# Varying a Helical Minibinder Against a Niabella DUF4468 Protein

Our target was a DUF4468 domain-containing protein from Niabella: MKKILTILTLAITTGSVFAQKAQEGRIQYKKTDQPAILITYNYPPEVVDNALKAKMADLRLTGQSNRGFLVYKNSVIPSITSSKLDYSFKTEQQGSKGNEKTTLYLLMEGSGNISGDAVVLASRAKAFLEDLSSNVTRSNTIFQIKKQEAIMVDEEKKLKTLQDAYSALDQKVKAQEKIVASQKSVLDDLKAK

Our starting design was a minibinder of 63 residues: MSALNRQVLEVFGRYKRALRRIERELVRAARERGNEKAARKIEAQFRRRYRQLRELVERALRA

Predicted starting complex, target first:
Amino acid sequence: MKKILTILTLAITTGSVFAQKAQEGRIQYKKTDQPAILITYNYPPEVVDNALKAKMADLRLTGQSNRGFLVYKNSVIPSITSSKLDYSFKTEQQGSKGNEKTTLYLLMEGSGNISGDAVVLASRAKAFLEDLSSNVTRSNTIFQIKKQEAIMVDEEKKLKTLQDAYSALDQKVKAQEKIVASQKSVLDDLKAK
Amino acid sequence: MSALNRQVLEVFGRYKRALRRIERELVRAARERGNEKAARKIEAQFRRRYRQLRELVERALRA
Repeated sequence: MKKILTILTLAITTGSVFAQKAQEGRIQYKKTDQPAILITYNYPPEVVDNALKAKMADLRLTGQSNRGFLVYKNSVIPSITSSKLDYSFKTEQQGSKGNEKTTLYLLMEGSGNISGDAVVLASRAKAFLEDLSSNVTRSNTIFQIKKQEAIMVDEEKKLKTLQDAYSALDQKVKAQEKIVASQKSVLDDLKAK
Repeated sequence: MSALNRQVLEVFGRYKRALRRIERELVRAARERGNEKAARKIEAQFRRRYRQLRELVERALRA
């Protein structure tokens, strides 16, 4: 009993909200070192991946996994540009258990075909990644609740096992109490004789 | 409503139902043994947990 209550009272305080800053950088893509926009979140890769996929799903976009990248071909991200581009994302884990960080890289292919300022395009891509932070926070809340749910399912199974064992033991104790009472009655009868 | 907001509400509801199930089982066990003090303590601990969970969900939906 106490172990279940202890587990259920642990570890729901999550969520430092930090304003994260996107940067320009480079990543190897198609065997060449290419420019990318990147941002680091203080959350595991699964949290960041799910947040990104949910954001893209809100835009009605479905990506395809290709050589470690999540690729959205011929797609419009309106906050970046009204033009269709190929958007490729990759998450890289940094840090260790308890202090995991994830860097999300964004590459935009086809941007040279767009009339306009490359600096403005990069600035809008940075804003897209920075604006994703609220989805990352929500994704982490879901992730933490699901972890607690899995722990609780295991603890419910343990509780059921303990309850069954207790019920079986209780039945044996009650049976033995009846035996003792019966033997005491026999003894009392013999003493009266 | 975004896909993530729907998912936050879905997992919150599912987890809260599971917590209520465990609470009912623990309270029943304590009361079957005549231990009303333990039953009330269990109920208080779970009320605190429901409040914490609600606050977490509200923060996530505001973010």

All the structures and binding effects you will meet here were predicted by computer, and none was measured.

Let's begin with the site. The binder had two helices, and the first lay along a long helix of the target. There it met the target's hydrophobic Ile142, Ile145 and Met152, with the charged Arg138, Glu149 and Glu156 among and beside them. The second binder helix touched the target's N-terminal segment, around Leu5, Leu8 and Ile12, and ended near target Arg138 and Thr141.

Each trial made one mutation in the best design so far, which I'll call the working design.

## Trial 1: Gln7Trp

Gln7, on the binder's first helix, rested against target Ile142, and the mutation put a tryptophan there. For this binder, Gln7Trp was predicted to hinder binding.

The variant could not be placed on the target with confidence, so I have no new contacts to report. A large, rigid ring may have been hard to fit where a flexible polar chain had been. We stayed with the starting design.

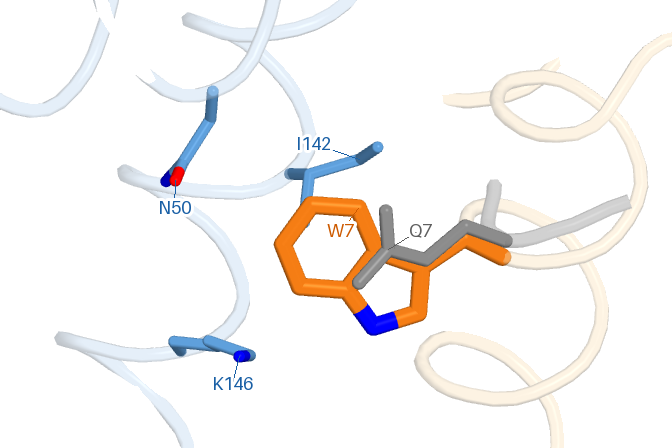
Gln7Trp, with the old side chain in gray, the new one in orange, and target Asn50, Ile142 and Lys146 in blue. Only one of the repeated predictions is pictured each time, with dashes for its possible hydrogen bonds; the description keeps to bonds found in a majority of the models.

## Trial 2: Val8Leu

Next door, binder Val8 also leaned on target Ile142. With leucine swapped in, the design ended up a far stronger binder in the prediction.

The leucine kept Ile142 and reached target Thr141 too. Nearby, binder Ala3 picked up target Ala54, and binder Gln7 traded Ile142 for a hydrogen bond to target Asn50. Farther off, binder Ile22 and Phe46 let go of the target's own Leu8. Leucine is longer than valine and more comfortable in a helix, so it probably seated this end of the binder better. This became the working design.

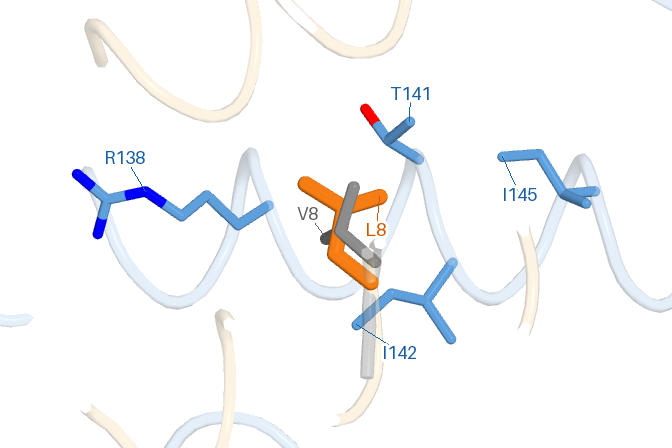
Val8Leu, shown with target Arg138, Thr141, Ile142 and Ile145.

## Trial 3: Glu25Met

Farther along the first helix, binder Glu25 only grazed target Gln163. Applied to the working design, Glu25Met favored predicted binding.

Methionine lay against target Leu159, Lys160 and Gln163, and its backbone formed a hydrogen bond to Gln163. Binder Leu8 lost target Thr141, and binder Leu53 lost target Ile145. My reading is that a flexible nonpolar chain covered the leucine and the lysine's hydrocarbon stem in a way that a charged carboxylate could not. We carried Met25 forward.

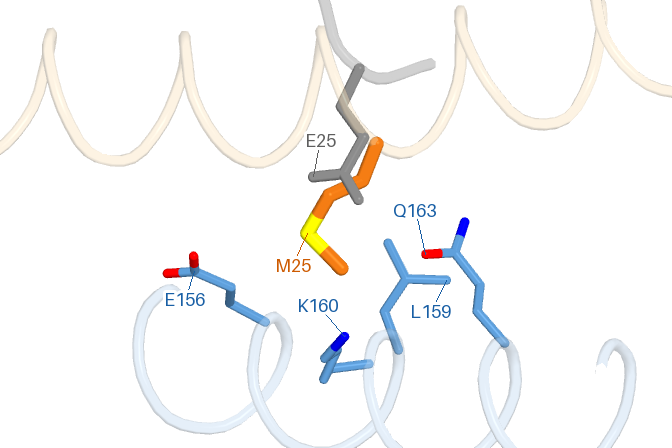
Glu25Met, shown with target Glu156, Leu159, Lys160 and Gln163.

## Trial 4: Ala60Glu

Near the end of the second helix, binder Ala60 touched target Thr141, and its backbone was hydrogen-bonded to target Arg138. For this binder, Ala60Glu was computed to be binding-neutral.

Glutamate made the same contacts. You might have expected a salt bridge with the arginine, but none appeared, and a backbone bond needs no particular side chain. We kept alanine.

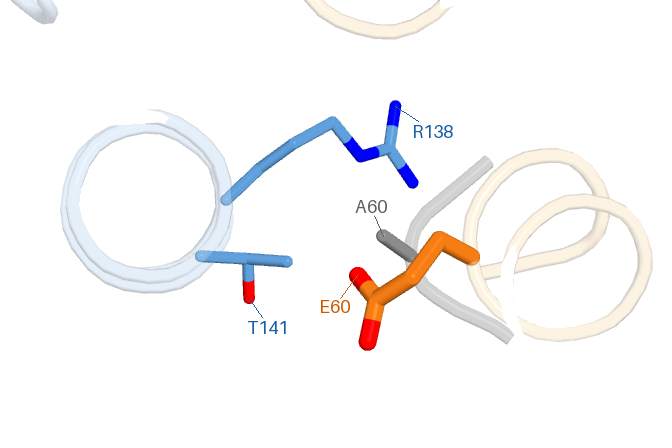
Ala60Glu, shown with target Arg138 and Thr141.

## Trial 5: Leu26Met

Back on the first helix, binder Leu26 sat against target Leu159. With methionine swapped in, the variant was predicted to bind much like the working design.

The new side chain touched target Met1 instead. Exchanging one hydrophobic partner for another was plausibly an even trade, and Leu26 stayed.

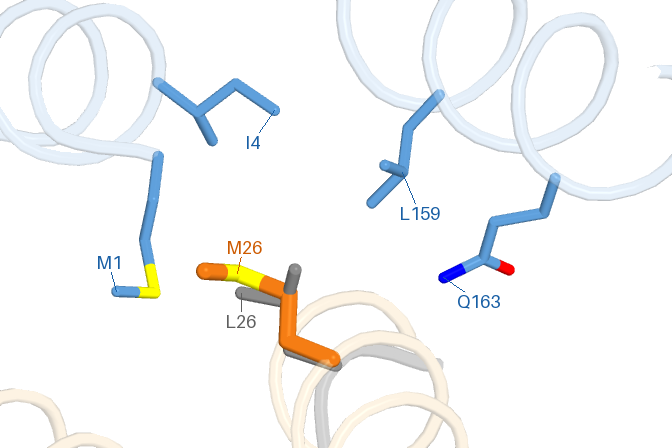
Leu26Met, shown with target Met1, Ile4, Leu159 and Gln163.

## Trial 6: Ala38Glu

Ala38, on the binder's second helix, had no consistent partner on the target. Applied to the working design, Ala38Glu left modelled binding about where it was.

The glutamate just brushed target Met1, while binder Ile22 lost target Met152. The new charge probably stayed mostly in water, where it had little to offer the interface. We did not keep it.

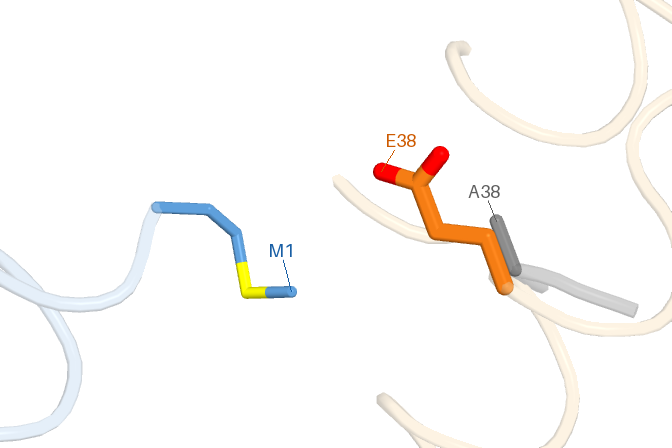
Ala38Glu, shown with target Met1.

## Trial 7: Phe12Ala

Phe12, on the binder's first helix, also lacked a lasting contact with the target, and this mutation cut it back to a methyl group. For this binder, Phe12Ala was predicted to help binding.

Alanine scarcely reached target Ile145, so the contacts don't explain the gain. Perhaps removing the ring let the helices settle, or perhaps alanine's liking for helices mattered. Ala12 joined Leu8 and Met25 in the working design.

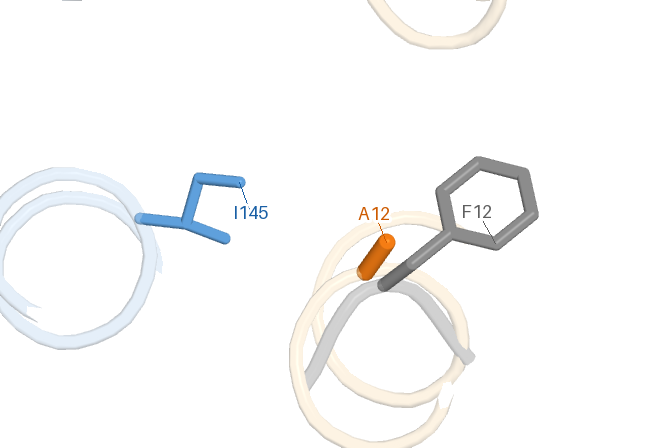
Phe12Ala, shown with target Ile145.

## Trial 8: Ile22Val

Binder Ile22, on the first helix, lay against target Met152 and Glu156. With valine swapped in, one carbon smaller, the design ended up with about the same predicted binding.

Valine held both partners, and target Met152 gained binder Ala18 while losing binder Tyr15. The extra carbon apparently contributed little. The working design kept isoleucine.

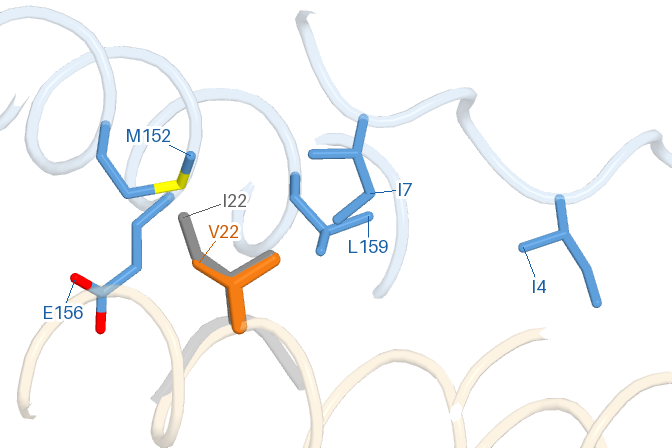
Ile22Val, shown with target residues including Met152, Glu156 and Leu159.

## Trial 9: Leu56Thr

From the second helix, binder Leu56 spanned target Ile12, Thr141 and Ile145. Applied to the working design, the change to a smaller, more polar threonine was computed to be binding-neutral.

Threonine gave up the long target helix and touched target Leu10 and Ile12. Binder Tyr15 gained target Leu10 and a hydrogen bond to the backbone of target Leu8, a residue that also gained binder Ile22 and lost binder Arg49. These shifts may have cancelled out. Leu56 remained.

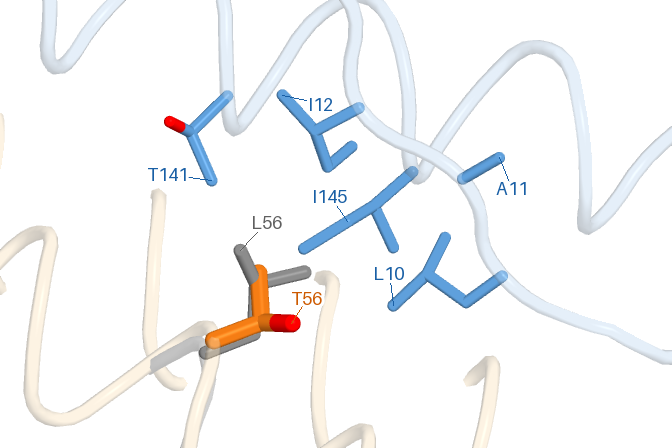
Leu56Thr, shown with target Leu10, Ala11, Ile12, Thr141 and Ile145.

## Trial 10: Gln7Phe

We returned to binder Gln7, which by now was hydrogen-bonded to target Asn50. For this binder, Gln7Phe hindered binding in the prediction.

Phenylalanine could not make that bond, and it only skimmed target Ile142. Tryptophan had also done worse, even before the bond appeared, so I suspect that aromatic bulk was a poor match here in its own right. We kept glutamine.

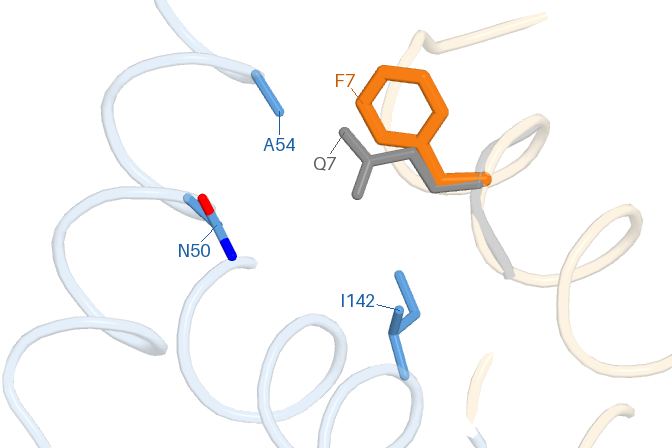
Gln7Phe, shown with target Asn50, Ala54 and Ile142.

## Trial 11: Leu56Met

Binder Leu56 still touched target Ile12, Thr141 and Ile145. With methionine swapped in, the variant was expected to bind about as well as the working design.

Methionine held Thr141 and Ile145 and exchanged Ile12 for target Leu10. Together with the threonine result, this suggested a forgiving position with several comparable ways to pack. Again, leucine stayed.

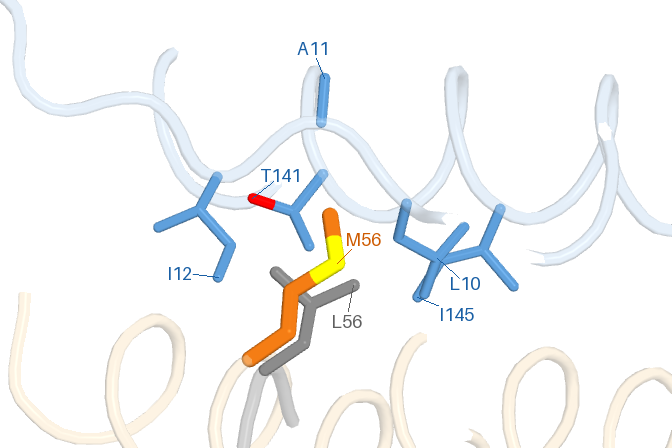
Leu56Met, shown with target Leu10, Ala11, Ile12, Thr141 and Ile145.

## Trial 12: Tyr15Leu

Midway along the first helix, binder Tyr15 covered target Ile145, Gln148, Glu149 and Met152. Applied to the working design, Tyr15Leu was binding-neutral in the model.

Leucine reached the very same residues. Hydrophobic coverage seemed to be enough, without the aromatic ring or its hydroxyl. The working design retained tyrosine.

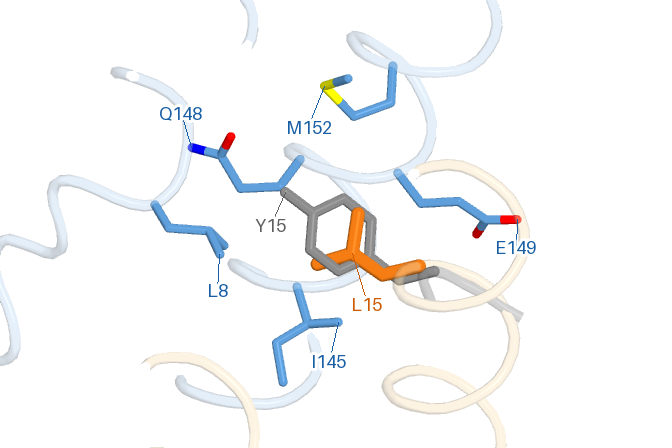
Tyr15Leu, shown with target Leu8, Ile145, Gln148, Glu149 and Met152.

## Trial 13: Val11Met

One turn back, binder Val11 nestled among target Ile142, Ile145 and Lys146. For this binder, Val11Met made little difference to predicted binding.

Methionine kept Ile142 and Lys146 but lost Ile145, while binder Tyr15 gained target Leu10. The longer chain seems to have rearranged the packing without improving it, so valine stayed.

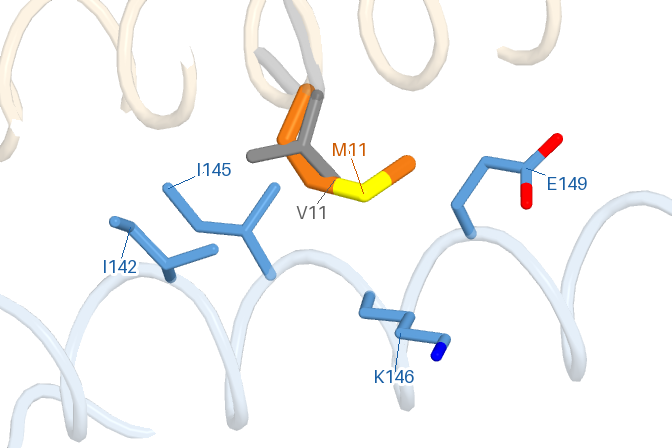
Val11Met, shown with target Ile142, Ile145, Lys146 and Glu149.

## Trial 14: Arg62Trp

Near the binder's C-terminus, Arg62 made only glancing contact with target Arg138. With tryptophan swapped in, modelled binding ended up much like that of the working design.

Tryptophan found no steady partner, and a large hydrophobic ring presumably offered little with nothing to bury itself against. We did not carry it forward.

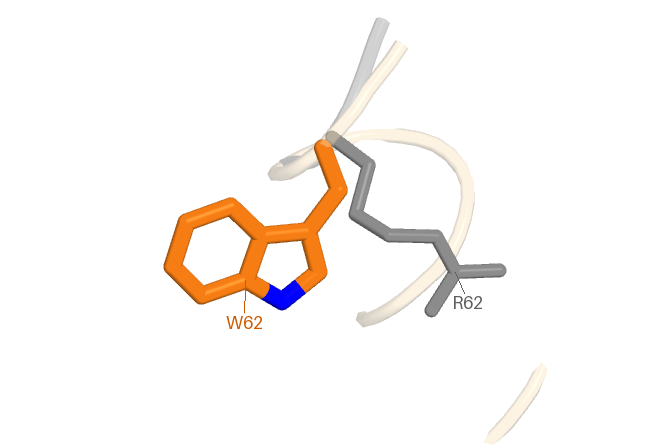
Arg62Trp, with no target residue near enough to be drawn.

## Trial 15: Val11Ala

This mutation shortened binder Val11, the neighbor of target Ile142, Ile145 and Lys146. Applied to the working design, Val11Ala was predicted to be binding-neutral.

Alanine still touched Ile145 and Lys146, though not Ile142, and binder Asn5 lost its hydrogen bond to target Arg138. Since methionine had also changed little, size seemed not to be critical at this position. We kept valine.

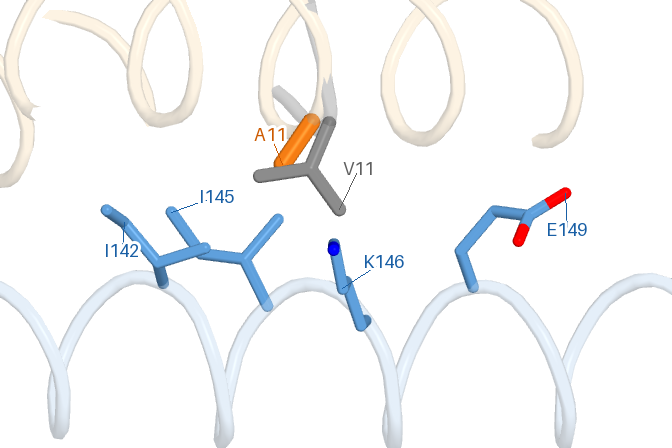
Val11Ala, shown with target Ile142, Ile145, Lys146 and Glu149.

## Trial 16: Leu4Phe

At the start of the first helix, binder Leu4 sat among target Ala54, Asn135, Arg138, Ser139 and Ile142. For this binder, Leu4Phe was computed to hinder binding.

Phenylalanine retained only Arg138 and Ile142, and the losses spread along the helix. Binder Gln7 lost its bond to target Asn50, binder Leu8 lost target Arg138, and binder Val11 lost target Ile142, although binder Ala63 gained packing against Arg138. The flat ring probably did not fit the hollow that leucine had filled, and so displaced its neighbors. Leu4 stayed.

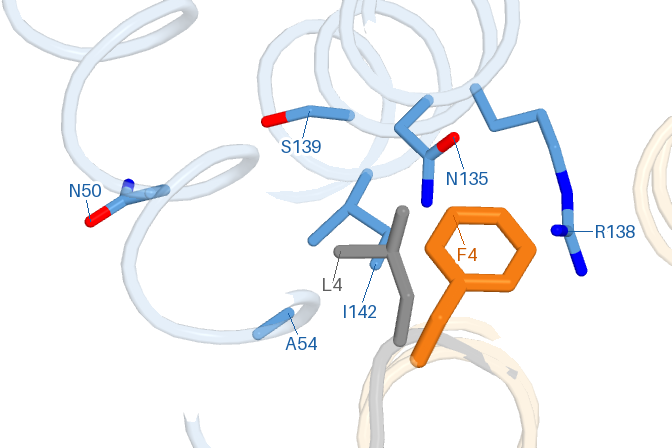
Leu4Phe, shown with target Asn50, Ala54, Asn135, Arg138, Ser139 and Ile142.

## The overall best design

The best design of the series carried Val8Leu, Phe12Ala and Glu25Met. It was predicted to bind far better than the start, and its interface was modelled with confidence.

Here is its sequence: MSALNRQLLEVAGRYKRALRRIERMLVRAARERGNEKAARKIEAQFRRRYRQLRELVERALRA

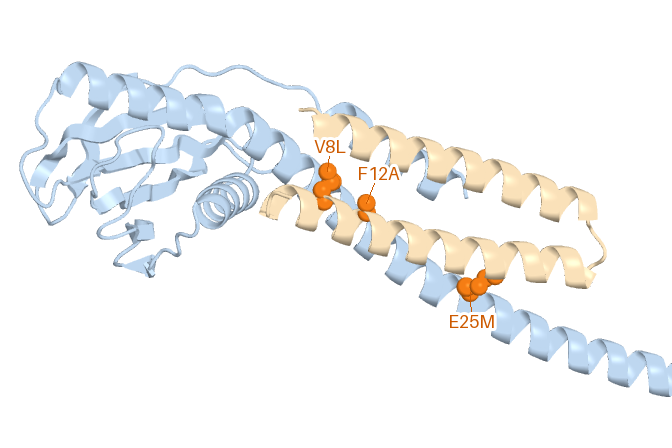
The whole final complex, with the target in pale blue, the binder in pale orange, and the side chains that differ from the start as orange spheres.

## What this target wants from a binder

So what did the predictions favor? Above all, they favored well-fitted aliphatic side chains around target Arg138 and Ile142, with leucine at binder positions 4 and 8. Beside these, they preferred glutamine at position 7, able to hydrogen-bond to target Asn50. They also preferred a small alanine at binder position 12, and methionine at position 25 to cover target Leu159 and Lys160.

The favored design had salt bridges from binder Arg14 and Arg21 to target Glu149 and Glu156, and hydrogen bonds from its C-terminal backbone to target Arg138, though no trial tested their removal. Binder positions 11, 15, 22, 26 and 56 supplied packing but tolerated the mostly nonpolar alternatives tried. Glutamate at position 38 or 60 and tryptophan at 62 brought no clear benefit.

As for what to avoid, the predictions went against the shorter valine at binder position 8, glutamate at 25, and aromatic rings at 4, 7 and 12. Near the start of the first helix, they favored a good fit over sheer bulk.